# Substitutions in a nanobody against a thiamine-binding protein domain-containing protein

Target, thiamine-binding protein domain-containing protein: MANALVSIQILPRTPEGESVIPYVDRAIDIIKASGVPYRVAPLETTMEGELGALLAVVQQMNEAMTELGCPSVISQIKIYYNPGEGASMDRLLEKYPDGR

Starting nanobody (VHH), numbered sequentially along the chain: EVQLVESGGGLVQPGGSLTLSCAASGFTISGRLMAWYRQAPGKKRELVAGIYGKYIIRYMDSVKGRFTISRDNAKNSVYLQMNSLRAEDTAVYYCATNRDIDYGKGGFDNLDLWGQGTLVTVSS

The predicted pose of the binder on its target:
């Protein structure tokens, strides 16, 4: 059962001022590989799961940026943690089924 | 030429152990999603374990606690340590990955580069 939501906006410094888009795509692929439910939004991607597992995904995302040649990366992260009642994106968004 | 070559299969008694190896050639496994699949006679292929980098590791439920996937980038190889083997683990085991890491497709269910497989037989 999910006890956390973690959102991340990954902001790599690219080699030679290249576009960030391929790097963000790789970061999203890492989330896909993890198997956690997630939702991509314009400024950030939110993941749902066990907090430790979500933070492992965050760590892999950051390390992948430097493995791809980025000299540094800033990650903006928010954590909602509720071990008692759990966490669900669907439950929080049920009143807004098309995001409005 | 790119290829994956599995080894380490064989005949083992229930409760025994085997280590499968997957050697990659023609490309580096670094930065790639690597997986072990298996296929028993008359059944569909199923994901056994997957690994991406250091921290993203997945197992099918029936092998959790018994199997361990690992990778060695220096040897360009992926391993599957199989302990406490059961008759239902009998299958051909395949190593798999995606050819194009720049394609932007994640997940373990659309892999397009496969080895030829190594047979594991668990019998009493």
């Amino acid at each position: 059962m999910a006890n956390a939501l973690v959102s991340i906006q990954i902001l790599p410094r690219t080699p030679e001022g290249e576009s960030v888009i391929p790097y963000v795509d790789r970061a999203i692929d890492i989330i896909k590989a993890s198997g956690v439910p997630y939702r991509v939004a314009p400024l950030e991607t939110t993941m749902e799961g066990e907090l430790g597992a979500l933070l492992a995904v965050v760590q892999q995302m950051n390390e992948a940026m430097t493995e791809l040649g980025c000299p540094s990366v800033i990650s903006q992260i928010k954590i909602y943690y509720n071990p008692g009642e759990g966490a669900s994106m669907d439950r929080l968004l049920e009143k807004y089924p098309d995001g409005r | 030429e790119v290829q994956l070559v599995e080894s380490g299969g064989g005949l083992v008694q229930p409760g025994g152990s085997l280590t499968l190896s997957c050697a990659a050639s023609g490309f580096t496994i670094s930065g790639r999603l690597m997986a072990w699949y298996r296929q028993a006679p008359g059944k569909k292929r199923e994901l056994v374990a997957g690994i991406y980098g250091k921290y993203i590791i997945r197992y099918m439920d029936s092998v959790k606690g018994r199997f361990t996937i690992s990778r060695d980038n220096a040897k360009n190889s992926v391993y599957l340590q199989m302990n406490s083997l059961r008759a239902e683990d009998t299958a051909v085991y395949y190593c798999a990955t995606n050819r194009d890491i720049d394609y932007g497709k994640g997940g373990f269910d659309n892999l397009d580069l496969w080895g030829q497989g190594t047979l594991v037989t668990v019998s009493s």

All structures and binding effects described here come from computational prediction, and none has been measured.

1. The starting nanobody is the first baseline. I56Q replaces a CDR2 isoleucine that sits among target I30, A33, S34, V57 and Q60. Predicted affinity falls. The variant has no reliable modelled pose, so its contacts are unknown, but a polar amide is probably a poor substitute for a branched hydrocarbon on this largely nonpolar patch of helix surface.

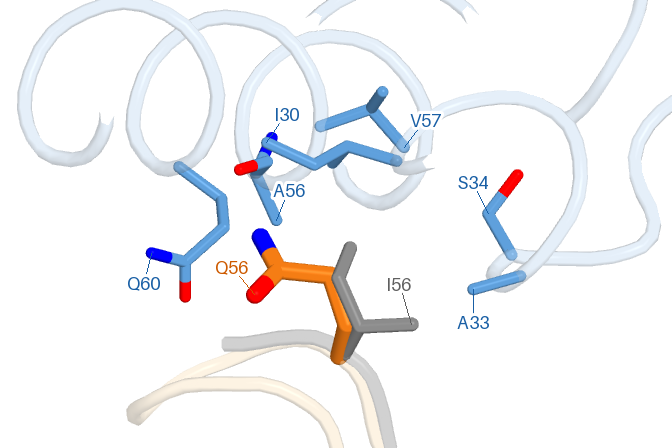
I56Q laid onto the baseline pose near target I30, A33, S34, V57 and Q60, with the old side chain gray, the new one orange and target residues blue. These views use one predicted model apiece and draw its polar contacts as dashes; the description keeps to bonds found in a majority of the models.

2. G104N adds a side chain to a CDR3 glycine that only grazes target D29 and K32. The substitution is computed to be unfavorable, and the nanobody cannot be placed with confidence. Glycine allows backbone conformations that are costly for other residues, so the penalty may lie in the shape of the loop.

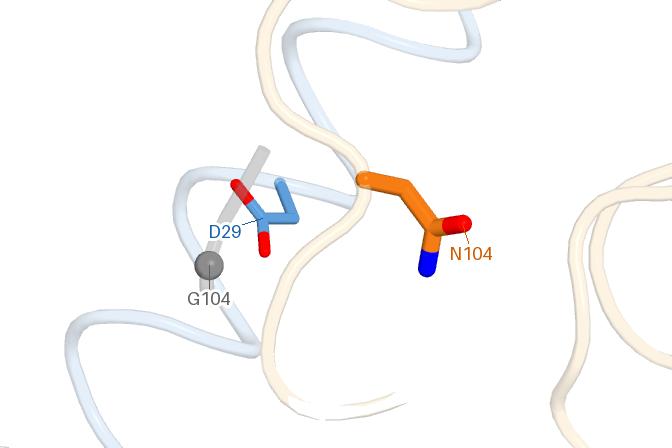
G104N laid onto the baseline pose, with target D29.

3. Y52W enlarges a CDR2 aromatic residue that rests against target I30, A33 and Q60. Predicted affinity drops below the baseline. No dependable pose emerges. The indole may be too bulky for the space, and it also lacks the tyrosine hydroxyl.

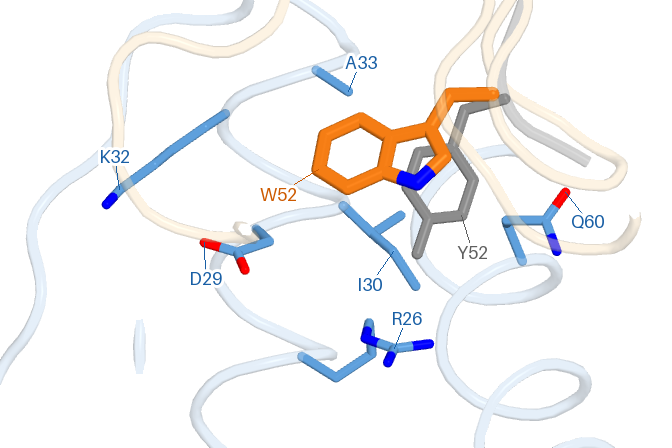
Y52W laid onto the baseline pose, among target residues including I30, A33 and Q60.

4. L33D puts a carboxylate in CDR1, where the leucine lies against target A33. This is computed to be unfavorable, and the binding mode becomes uncertain. A likely reason is that aspartate gives up nonpolar contact and brings a charge that the methyl group of an alanine cannot stabilize.

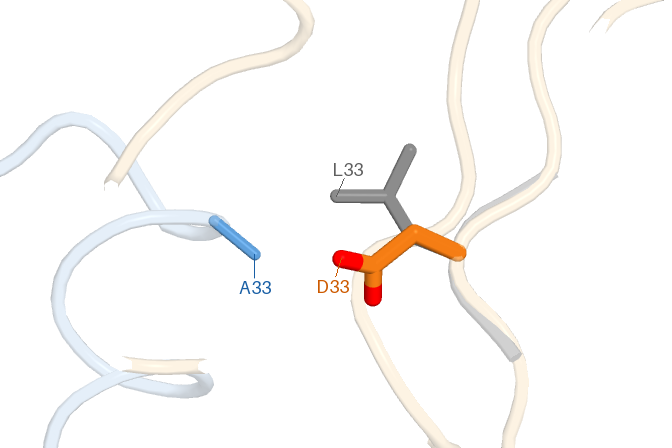
L33D laid onto the baseline pose, beside target A33.

5. Y52F keeps the ring that meets target I30, A33 and Q60 and removes only its hydroxyl. Predicted affinity falls, with no well-defined pose. The hydroxyl therefore seems to matter, although it has no identified hydrogen bond to the target and the baseline contacts do not explain its role.

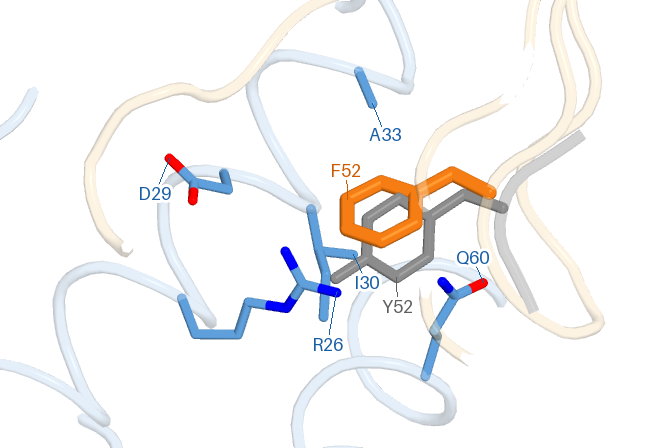
Y52F with target R26, D29, I30, A33 and Q60.

6. R58F exchanges a CDR2 arginine, which lies along target S34 and G35, for an aromatic ring. The exchange is computed to be unfavorable and leaves the pose unresolved. Here a target helix gives way to a loop, and a flexible hydrogen-bond donor plausibly suits the exposed backbone better than a rigid, nonpolar ring.

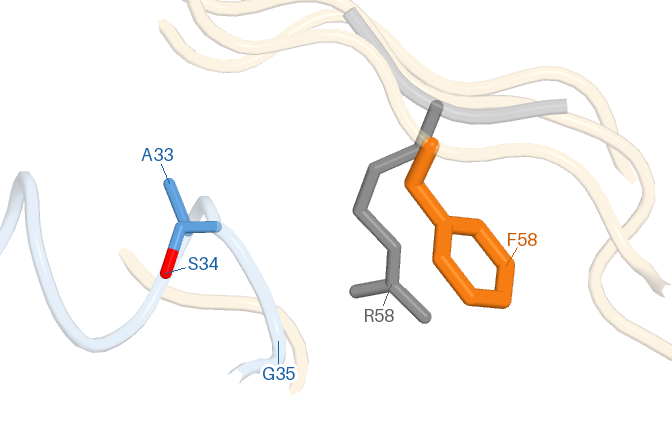
R58F beside target A33, S34 and G35.

7. D102S removes a negative charge from a CDR3 position with no consistent target contact. Predicted affinity rises, and D102S is carried into the baseline. The serine only brushes target D29. Elsewhere, binder R58 gains a hydrogen bond to the backbone of target G35, which binder F108 now also touches. Binder K54 loses its salt bridge to target E63, and binder I56 and R58 lose their packing against target I30 and S34, respectively. Less repulsion near target D29 could explain the gain, as could a shift in the loop.

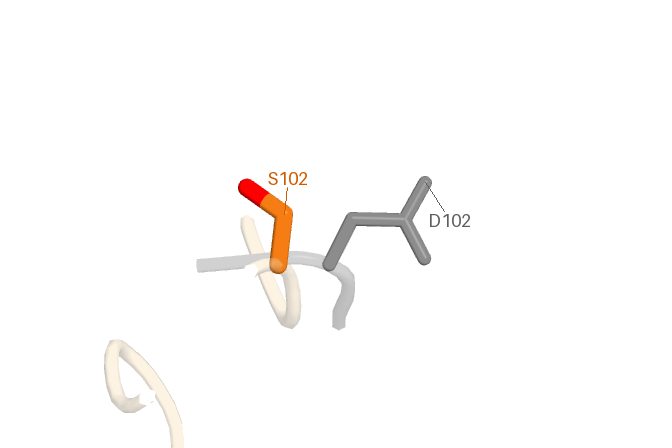
D102S with the previous binder laid onto the new pose, and no target residue close enough to draw.

8. Y55A strips the ring from a CDR2 tyrosine that covers target A56, Q59, Q60 and E63, with a hydrogen bond to E63 and a backbone hydrogen bond to Q60. Predicted affinity falls sharply. The variant cannot be positioned reliably. Alanine could in principle keep the backbone bond, so the missing side chain is the likely cause.

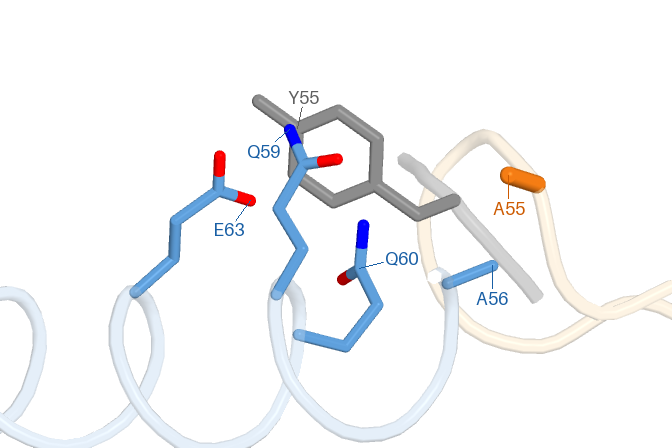
Y55A with target A56, Q59, Q60 and E63.

9. Y55L places an aliphatic side chain at the same site, where tyrosine spans target A56, Q59, Q60 and E63. It is computed to be strongly unfavorable, again without a trustworthy pose. Hydrophobic bulk alone appears insufficient: this partly polar surface seems to favor a flat ring with a hydrogen-bonding tip.

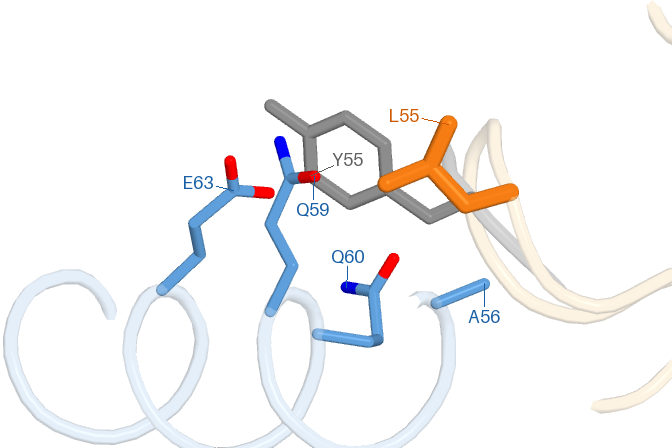
Y55L with target A56, Q59, Q60 and E63.

10. L33I moves the branch point of the CDR1 side chain that contacts target A33. Predicted affinity falls. Isoleucine scarcely reaches that alanine, and binder R58 and F108 lose their hydrogen bond and packing, respectively, at target G35. Binder K54 regains its salt bridge to target E63, and binder I56 its contact with target I30. Branching next to the backbone probably leaves too little bulk where the target lies.

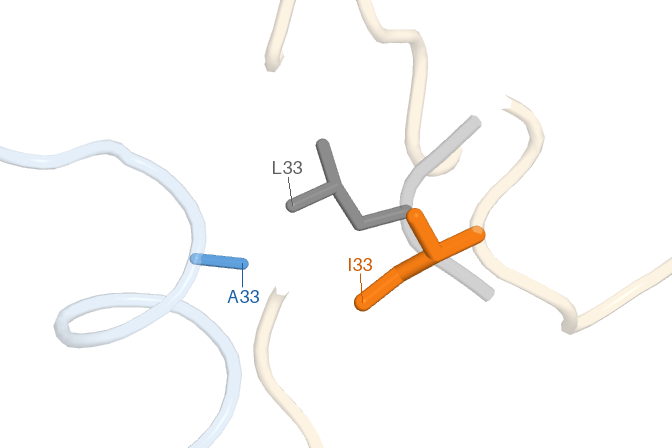
L33I beside target A33.

11. L33H offers target A33 an imidazole in place of the leucine it touches. The result is a large fall in predicted affinity, and no pose can be assigned with confidence. Together with L33D, this suggests that the site tolerates polar side chains poorly, perhaps because they must shed water without finding a hydrogen-bond partner.

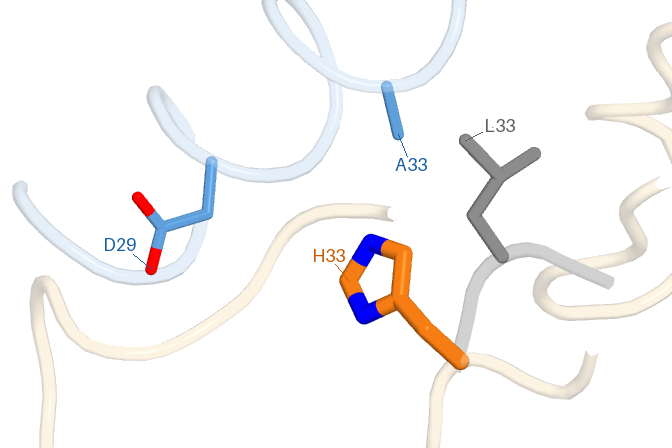
L33H with target D29 and A33.

12. Y103W expands a CDR3 ring that leans on target D25. The substitution is computed to be unfavorable. Tryptophan keeps that contact and also reaches target I21. The salt bridge from binder K54 to target E63 returns, while binder R58 loses its hydrogen bond to the backbone of target G35. The larger ring may disturb the seating of the nanobody more than its extra contact repays.

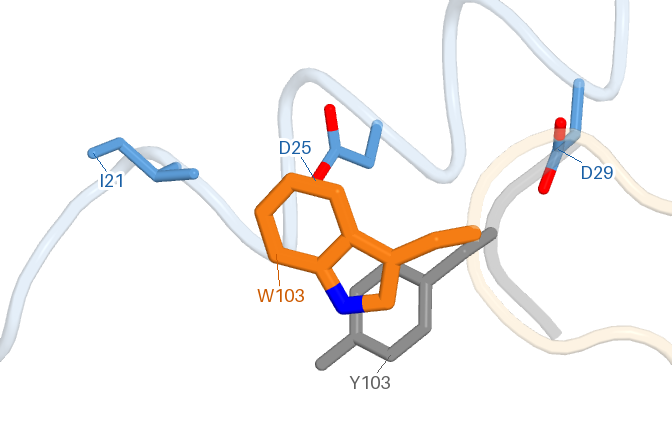
Y103W with target I21, D25 and D29.

13. Y52I replaces the ring lying against target I30, A33 and Q60 with a shorter, branched side chain. Predicted affinity falls steeply, and the modelled complex is too uncertain to read. With tryptophan and phenylalanine also computed to be unfavorable, the position appears to need both the shape and the hydroxyl of tyrosine.

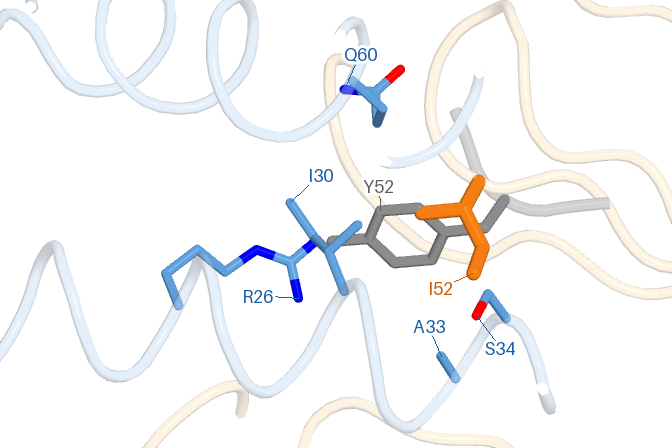
Y52I with target R26, I30, A33, S34 and Q60.

14. G106D alters a CDR3 glycine that, in the current baseline, makes a backbone hydrogen bond to target K32. It is computed to be highly unfavorable. With no credible pose, the cause is conjectural: a side chain may obstruct the close approach of the backbone, and its charge may be repelled by nearby target D29.

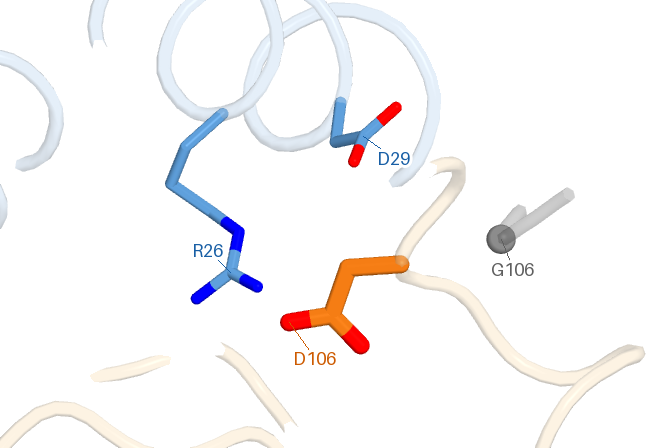
G106D with target R26 and D29.

15. Y103G deletes the side chain that rests on target D25. Predicted affinity is essentially unchanged, and the baseline keeps its tyrosine. Glycine makes only marginal contact with that aspartate. Binder G106 gains a backbone hydrogen bond to target D29 and binder K54 a salt bridge to target E63, while binder R58 loses its hydrogen bond to target G35. Either the ring contributes little or these changes offset its loss.

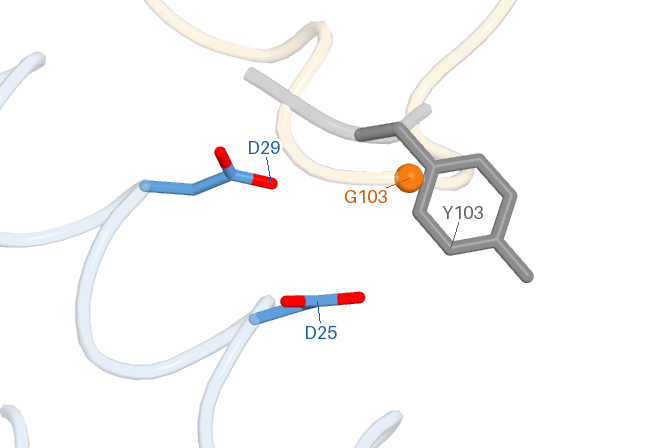
Y103G with target D25 and D29.

16. L33F introduces a nonpolar ring where the CDR1 leucine touches only target A33. The substitution is computed to be favorable and joins D102S in the baseline. Phenylalanine extends across target R26, D29, I30 and A33. Binder I56 gains packing against target I30 and A33, and binder R58 a hydrogen bond to the backbone of target A33. In exchange, binder Y52 loses contact with target A33, and binder Y55 loses both packing and hydrogen bonding to target E63. The ring probably fills space that leucine and isoleucine leave open, without the polarity of histidine or aspartate.

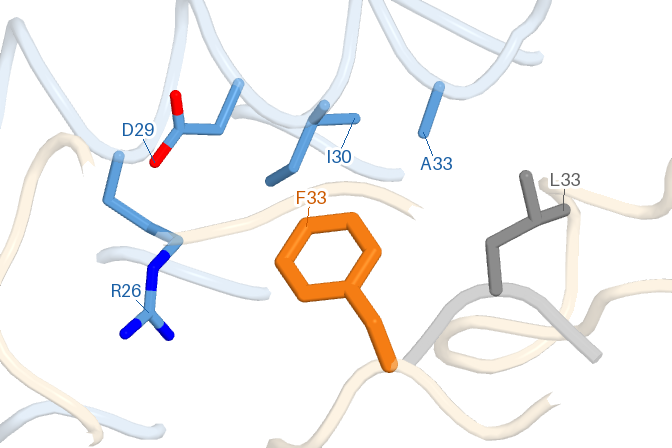
L33F with target R26, D29, I30 and A33.

17. Y103H puts a smaller ring in place of the CDR3 tyrosine, which in this baseline contacts target P22, R26 and L68. Predicted affinity rises, and the substitution is kept. Histidine only skims target D25. Binder I101 now packs against target R26 instead of making a backbone hydrogen bond to it, and binder G104 loses a backbone hydrogen bond to target D29. These contacts do not readily explain the gain. A modest side chain may let the loop settle better than a bulky one or none, although tryptophan and glycine are compared on a different baseline.

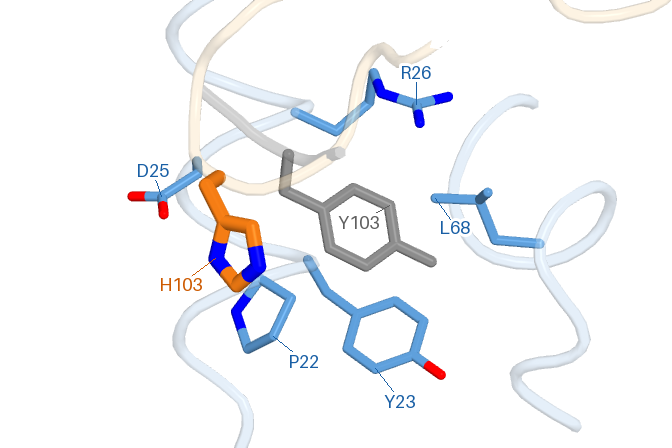
Y103H with target P22, Y23, D25, R26 and L68.

The best design overall is L33F+D102S+Y103H. Its predicted affinity is far above that of the starting nanobody, and its interface is modelled with moderate confidence.

Final sequence: EVQLVESGGGLVQPGGSLTLSCAASGFTISGRFMAWYRQAPGKKRELVAGIYGKYIIRYMDSVKGRFTISRDNAKNSVYLQMNSLRAEDTAVYYCATNRDISHGKGGFDNLDLWGQGTLVTVSS

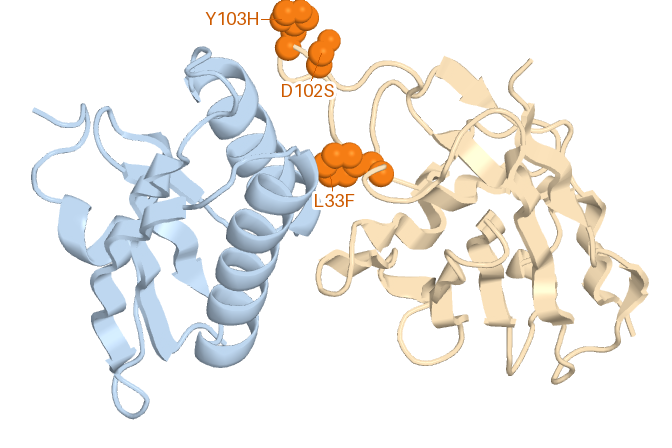
The whole final complex, with the target pale blue, the binder pale orange and the side chains of L33F+D102S+Y103H as orange spheres.

The predictions favor a binder that covers the helical surface around target I30, A33 and Q60 with well-fitted aromatic and aliphatic side chains. CDR2 carries much of this interface. Tyrosine is preferred to every alternative tried at binder positions 52 and 55, nonpolar isoleucine to glutamine at 56, and arginine, which can hydrogen-bond to the target backbone, to phenylalanine at 58. Binder K54 and Y55 add backbone hydrogen bonds to target Q60. In CDR1, position 33 does best with phenylalanine, a broad nonpolar ring that reaches along the target helix from R26 to A33.

In CDR3, the predictions favor neutral serine over aspartate at 102, histidine at 103 alongside binder F33, and retention of the glycines at 104 and 106. In the final model, binder G106 makes a backbone hydrogen bond to target D29, while binder I101 and F108 lie against target R26 and A33, respectively.

The computed results argue against polar side chains at binder positions 33 and 56, isoleucine at 33, replacement of Y52 or Y55, tryptophan at 103, and acidic residues near target D29. An added contact is not enough to judge a design by: the salt bridge from binder K54 to target E63 appears in several variants with no rise in predicted affinity, and it is absent from the best one.